# Changing a minibinder against Vibrio parahaemolyticus arylamine N-acetyltransferase

The target is arylamine N-acetyltransferase from Vibrio parahaemolyticus.

Target sequence: LNTLGFEARSLLGRVHVSGTPTGRSHQITLVTLEEQTWIVDVGFGSNTPRAPLPFILDQVIQTDLQTFRFVKDAQFGYFLQVLSTDGTDTWNNLYSFDLEFVFAGDIACSNFFTSTSPNSRFTSARVAARATESGLVTLLNYTLRCTNHEALTEIELEPGQTYLDALKEYFGIELDAQYDELRPLPDA

Starting minibinder: SRLEEIADEVLDLLESNGFELVSRERDGDRYTLVLRRGNFVVMATISRLDDDYSVFFELDRLN

Here is the predicted structure of the unmutated complex.
């Protein structure tokens, strides 16, 4: 939205920690505030940044726990790198990303393919995403997440009619079924 | 139309991941895709909400 120049845009990246890049499954947000661009990552893992990072190439970014930088790469676009903590002074690739347009469908597919991975135990899944001007609303099974302005809200939906009501309210989705006609999802 | 463009992009992403189209249908502001990959069946619904779009997947693994 246009409140004092705040803009947010979703990006998708590839995780490189294992040496082989993943598909575009790592969800990050590019935030522009007062002509400064930031990368905001709500990822999971010990090496994931805990605070917004200024998106400035080749600038060393020291946090209280880690040292990061962004570099350009001819093949993968950009890398977020972290400085090793073992005294070798080597930079390790955490994830790569590009600035290609990403819309709700890309996010939903990212969540969906995580659910269909050979390592996944899911036998069924429901995934939704809706990009709004002010942020992103997503659903993974029972977990509803709203990233809006500078806040993240997470709600665990209850099975039943309230679940169907939430699909309609947040995503405009009206299933042609009663809740007990849906395939069961894995427990939360 | 914009709805069809988004549906085509979703279809391309699913097909690039090995899913094969079974059916596609548009009903006003709603576009529905059904695809299959081995034991997985997915129904993807793309809906227009004013100026926003939502994407919804229902995944079933057939045994």

Binding was never measured, and every structure and effect described here was computed by a model that predicts protein structures.

## Serine in place of Asp60

Asp60, on the binder's fourth strand, lay against the target's Arg183 and formed a salt bridge with it. The calculation was indifferent to serine here, so the starting design remained the baseline, the design each new mutant had to beat.

Ser60 still touched Arg183, without the salt bridge. Elsewhere, the binder's Arg30 gained a hydrogen bond to the target's Glu174 backbone and a salt bridge with Asp176, while binder Thr45 met target Ile173. Either the original charge pair mattered little or these contacts made up for it.

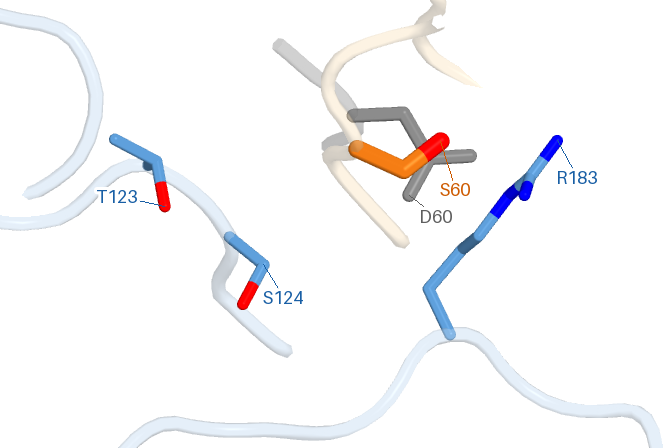
Serine in place of Asp60 near Thr123, Ser124 and Arg183, with the old side chain gray, the new one orange and target residues blue. In every panel, a dashed line is a polar contact in that particular model; a bond that most other predictions lack is treated as absent in the text.

## Tryptophan in place of Phe57

On the same strand, Phe57 nestled against the target's Ala108, Cys109, Phe112 and Val127, and its backbone hydrogen-bonded to that of Val127. Tryptophan was disfavored by the calculation.

The model could not place this mutant reliably on the target. The larger double ring may have been too much for a hydrophobic space that phenylalanine already filled.

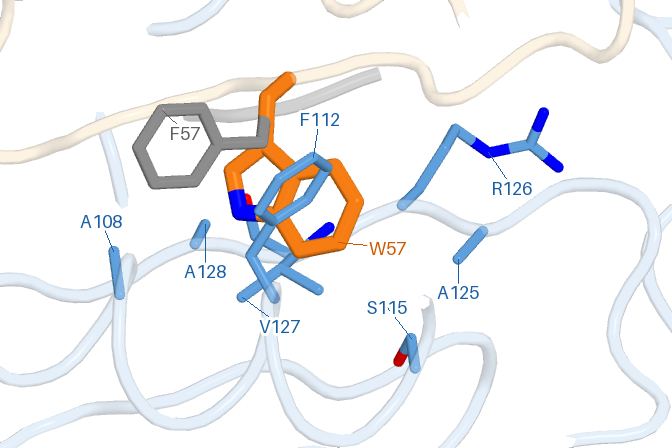
Tryptophan in place of Phe57, overlaid on the baseline pose near target Ala108, Phe112 and Val127.

## Isoleucine in place of Val10

Val10, in the binder's helix, rested on the target's Phe103. Isoleucine came out about even with it, and the baseline stayed.

The mutant's position on the target was uncertain, leaving no trustworthy contacts to show what the extra carbon did.

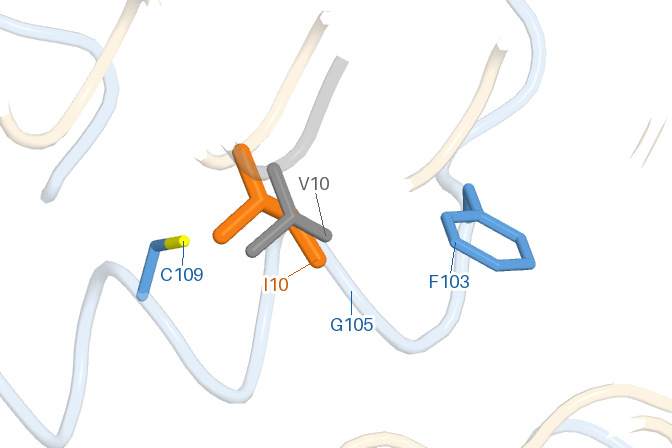
Isoleucine in place of Val10, with target Phe103, Gly105 and Cys109.

## Alanine in place of Asp60

This mutant returned to the aspartate that paired with the target's Arg183. The calculation disfavored alanine and found no dependable binding arrangement for it.

Serine had also removed the charge and was tolerated, so losing the salt bridge cannot be the whole explanation. A small polar group may suit the arginine's surroundings better than a bare methyl.

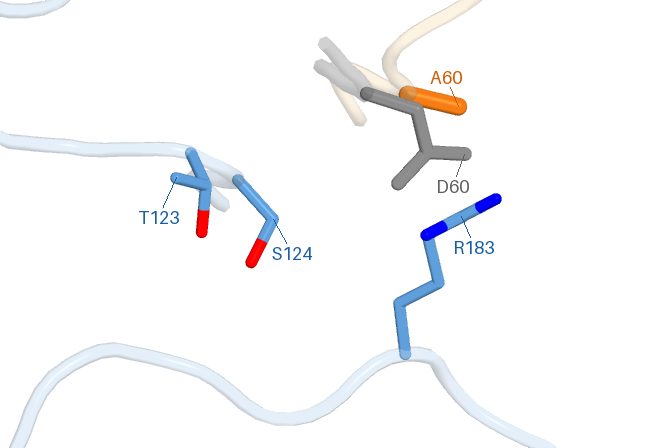
Alanine in place of Asp60, overlaid on the baseline pose beside target Thr123, Ser124 and Arg183.

## Tyrosine in place of Arg30, leucine in place of Ser54

Arg30, on the binder's second strand, only grazed the target's Glu174. Ser54, on the fourth, touched the target's Arg130 and Phe171 and hydrogen-bonded to the Phe171 backbone. Together, the two changes were disfavored.

No convincing complex emerged. Leucine is bulkier than serine and has no hydroxyl to bond with, which could have hurt, but its effect cannot be separated from the tyrosine's.

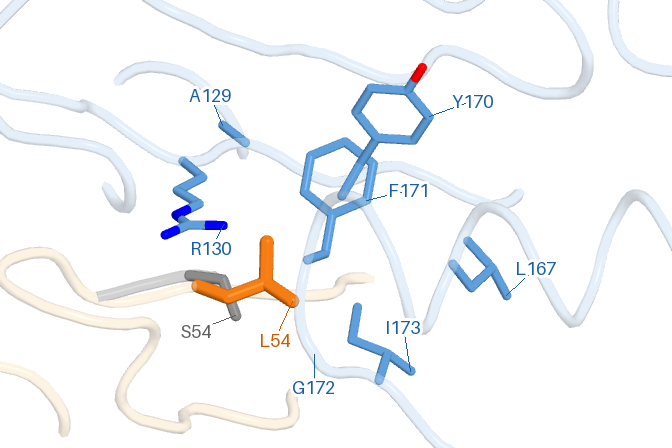
Leucine in place of Ser54, overlaid on the baseline pose near target Arg130, Tyr170 and Phe171.

## Glutamine in place of Leu49

From the binder's third strand, Leu49 leaned on the target's Arg130, Phe171 and Gly172. The calculation favored the original leucine over glutamine.

How the mutant would sit was unclear. A polar amide was probably a poor partner for a patch that includes an aromatic ring and the hydrocarbon stem of an arginine.

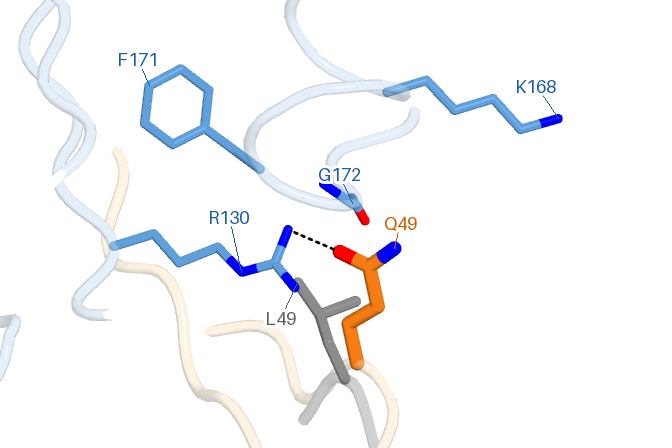
Glutamine in place of Leu49, with target Arg130, Lys168, Phe171 and Gly172.

## Valine in place of Leu49

Here a smaller hydrophobic residue replaced the leucine that touched the target's Arg130, Phe171 and Gly172. It was neither favored nor disfavored, and Leu49 was retained.

Val49 reached Arg130 and Gly172 but fell short of Phe171. Set beside the glutamine result, this suggested that being nonpolar mattered more here than length.

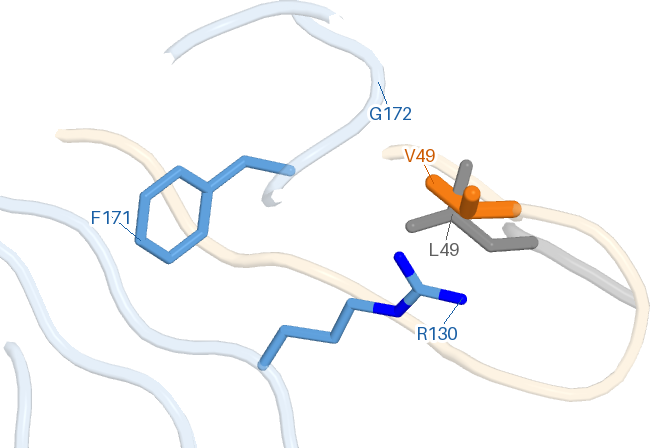
Valine in place of Leu49, with target Arg130, Phe171 and Gly172.

## Lysine in place of Arg61

Arg61, at the end of the binder's fourth strand, touched the target's Thr123 and shared a backbone hydrogen bond with it. With lysine the prediction hardly moved, so the baseline stood.

Both contacts survived. A bond between backbones needs no particular side chain, which likely made this swap of positive residues easy to absorb.

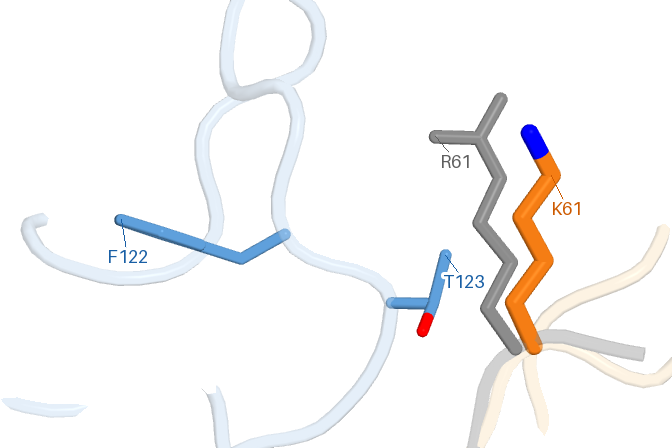
Lysine in place of Arg61, with target Phe122 and Thr123.

## Alanine in place of Ser47, methionine in place of Glu58

Ser47, on the binder's third strand, had no consistent partner on the target, while Glu58, on the fourth, lay against the target's Arg126. The calculation strongly favored this pair, and the mutant became the new baseline.

Ala47 brushed the target's Phe171, Gly172 and Ile173, and Met58 settled against Leu182. Both changes offered nonpolar side chains to largely hydrophobic neighbors, a plausible source of the gain, though neither was tried alone. Binder Arg30 also bonded to the Glu174 backbone, and binder Thr45 touched Ile173, but those contacts had appeared in the Ser60 mutant without any overall benefit.

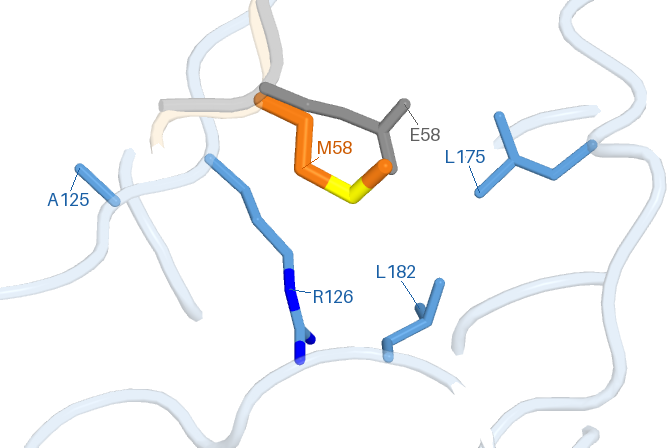
Methionine in place of Glu58, with target Ala125, Arg126, Leu175 and Leu182.

## Tyrosine in place of Ile6

In the new baseline, Ile6 of the binder's helix made only glancing contact with the target's Phe103. Tyrosine proved roughly neutral in the calculation and was not kept.

Tyr6 lay against Phe103 and hydrogen-bonded to the backbone at target Ala104 and Gly105, while binder Ser54 picked up a contact with Arg130. The contacts do not explain why these additions brought no advantage.

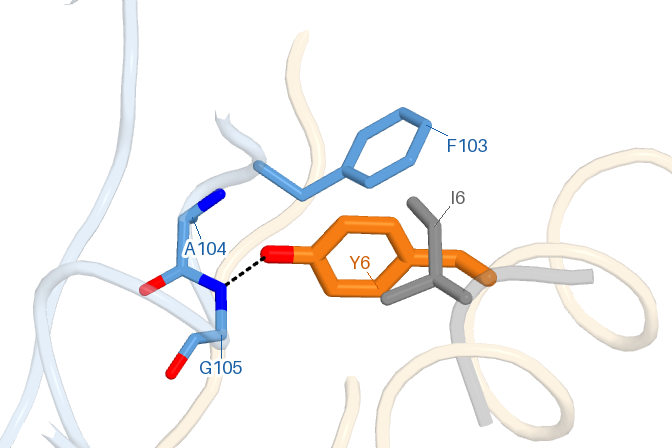
Tyrosine in place of Ile6, with target Phe103, Ala104 and Gly105.

## Isoleucine in place of Leu62

Leu62, in the binder's short tail, scarcely reached the target's Arg183. The calculation had no real preference between it and isoleucine, leaving the baseline as it was.

Ile62 made the same faint contact. At the fringe of the interface, the branching of the side chain apparently counted for little.

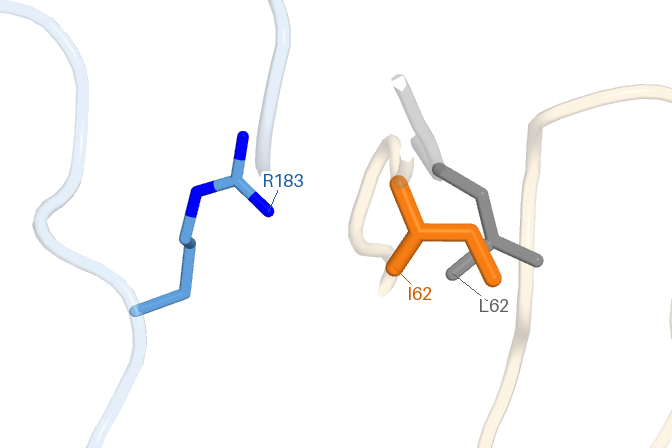
Isoleucine in place of Leu62, beside target Arg183.

## Glutamine in place of Arg30

By now the binder's Arg30 was hydrogen-bonded to the target's Glu174 backbone and formed a salt bridge with Asp176. Glutamine was favored by the calculation and was carried forward.

Gln30 kept the backbone bond and gave up the salt bridge. A shorter, neutral side chain may make that bond at less cost in lost flexibility, but the contacts alone do not account for the gain.

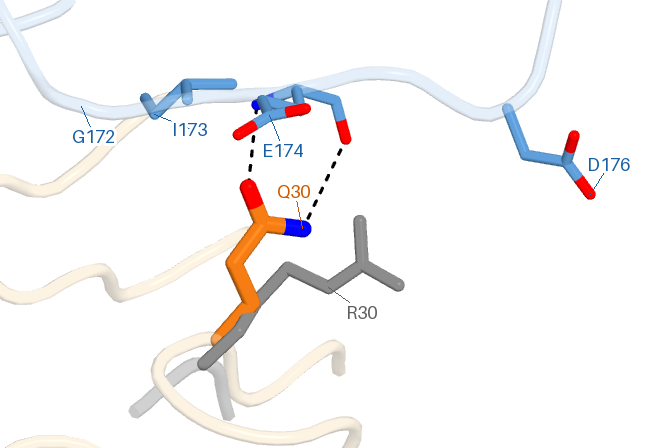
Glutamine in place of Arg30, with target Gly172, Ile173, Glu174 and Asp176.

## Glutamine in place of Asp52

Asp52, at the start of the binder's fourth strand, touched the target's Arg130 and Thr132 and formed a salt bridge with the arginine. This time glutamine was disfavored, and the aspartate stayed.

Gln52 touched both residues and hydrogen-bonded to Arg130, which binder Ser54 now contacted too. A neutral hydrogen bond was probably an inadequate substitute for the charge pair.

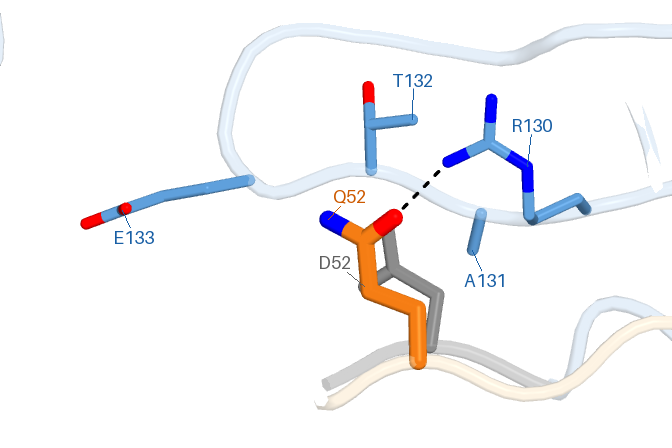
Glutamine in place of Asp52, with target Arg130, Ala131, Thr132 and Glu133.

## Serine in place of Glu9, glutamate in place of Ala47

Glu9, in the binder's helix, skimmed the target's Phe103, and Ala47 sat against the target's Ile173. The calculation heavily disfavored the combination.

Ser9 found no regular partner, and Glu47 only brushed the target's Phe171, Gly172 and Ile173. The binder's Gln30 lost its bond to Glu174 and its Asp52 no longer packed against Arg130, although Ser54 gained contact with Arg130 and Arg61 made a backbone hydrogen bond to Arg183. A charge beside hydrophobic residues is the likelier culprit, but a share for Ser9 cannot be excluded.

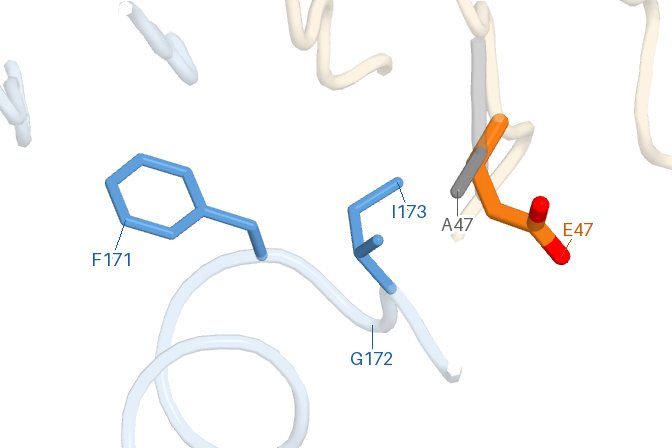
Glutamate in place of Ala47, with target Phe171, Gly172 and Ile173.

## Leucine in place of Phe56

Phe56, midway along the binder's fourth strand, was surrounded by the target's Arg126, Ala128, Leu167, Ile173 and Leu175. Leucine was favored over it, giving a new baseline.

Leu56 touched just Ala128 and Ile173, so the gain was not a matter of more contact. Perhaps the smaller, still hydrophobic side chain let the strand settle with less crowding.

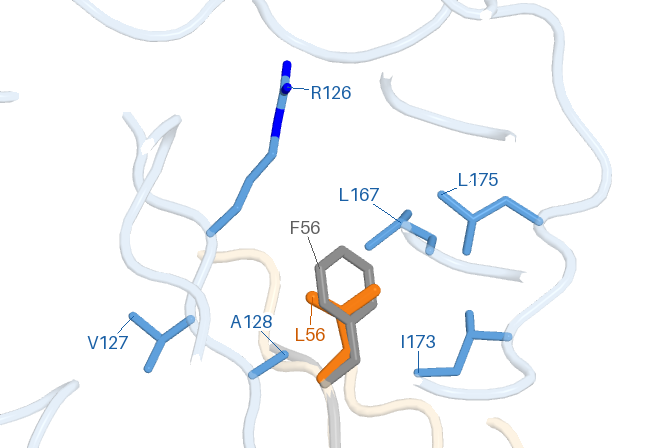
Leucine in place of Phe56, with target Arg126, Ala128, Leu167, Ile173 and Leu175.

## Asparagine in place of Ser54, alanine in place of Val55

The binder's Ser54 touched the target's Phe171 and hydrogen-bonded to its backbone. Next door, Val55 rested on the target's Gly105 and paired backbones with Ala129. This mutant was strongly disfavored by the calculation and was dropped.

The model settled on no credible pose. Asparagine may not have fitted where serine did, and alanine offers less packing surface and suits a strand less well than valine. Either change, or both, could have been responsible.

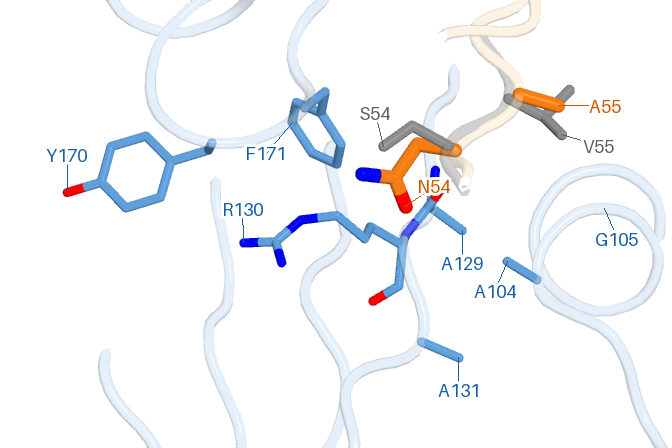
Asparagine in place of Ser54 and alanine in place of Val55, overlaid on the baseline pose near target Gly105, Ala129 and Phe171.

## The resulting design

The best design carried Gln30, Ala47, Leu56 and Met58. The calculation favored it by a wide margin over the starting minibinder and was confident about its interface.

Final sequence: SRLEEIADEVLDLLESNGFELVSRERDGDQYTLVLRRGNFVVMATIARLDDDYSVLFMLDRLN

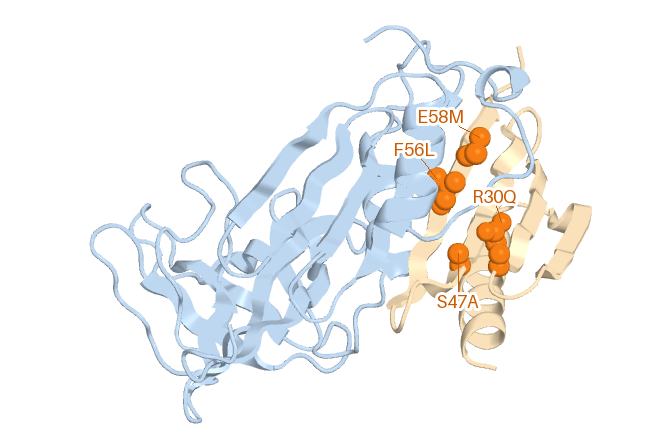
The final complex, with the target pale blue, the binder pale orange and the side chains that differ from the start as orange spheres.

## What this target wants from a binder

The predictions favor an interface built on the binder's fourth strand, with the backbones of Val55, Phe57, Leu59 and Arg61 bonded to the target's Ala129, Val127, Ala125 and Thr123. On one face, Val55, Phe57 and Leu59 meet a target helix at Gly105, Ala108, Cys109 and Phe112. The binder's own helix adds Ile6, Leu13 and Asn17 against the target's Phe103, Cys109 and Phe113.

On the other face, the predictions favor modest nonpolar side chains: leucine at binder position 56, leucine or valine at 49, and alanine at 47 together with methionine at 58. These cover the target's Ala128, Phe171, Ile173, Leu175 and Leu182. Around them, the preferred polar residues are glutamine at 30 for the Glu174 backbone, aspartate at 52 for Arg130, and aspartate or serine at 60 beside Arg183.

The calculation argues against tryptophan at 57, glutamine at 49 or 52, and alanine at 60. Replacing Ser54 or putting glutamate at 47 also looks risky, though each was seen only alongside another change. Extra contacts were no guarantee of better predicted binding, and the favored changes at 30 and 56 each gave some up.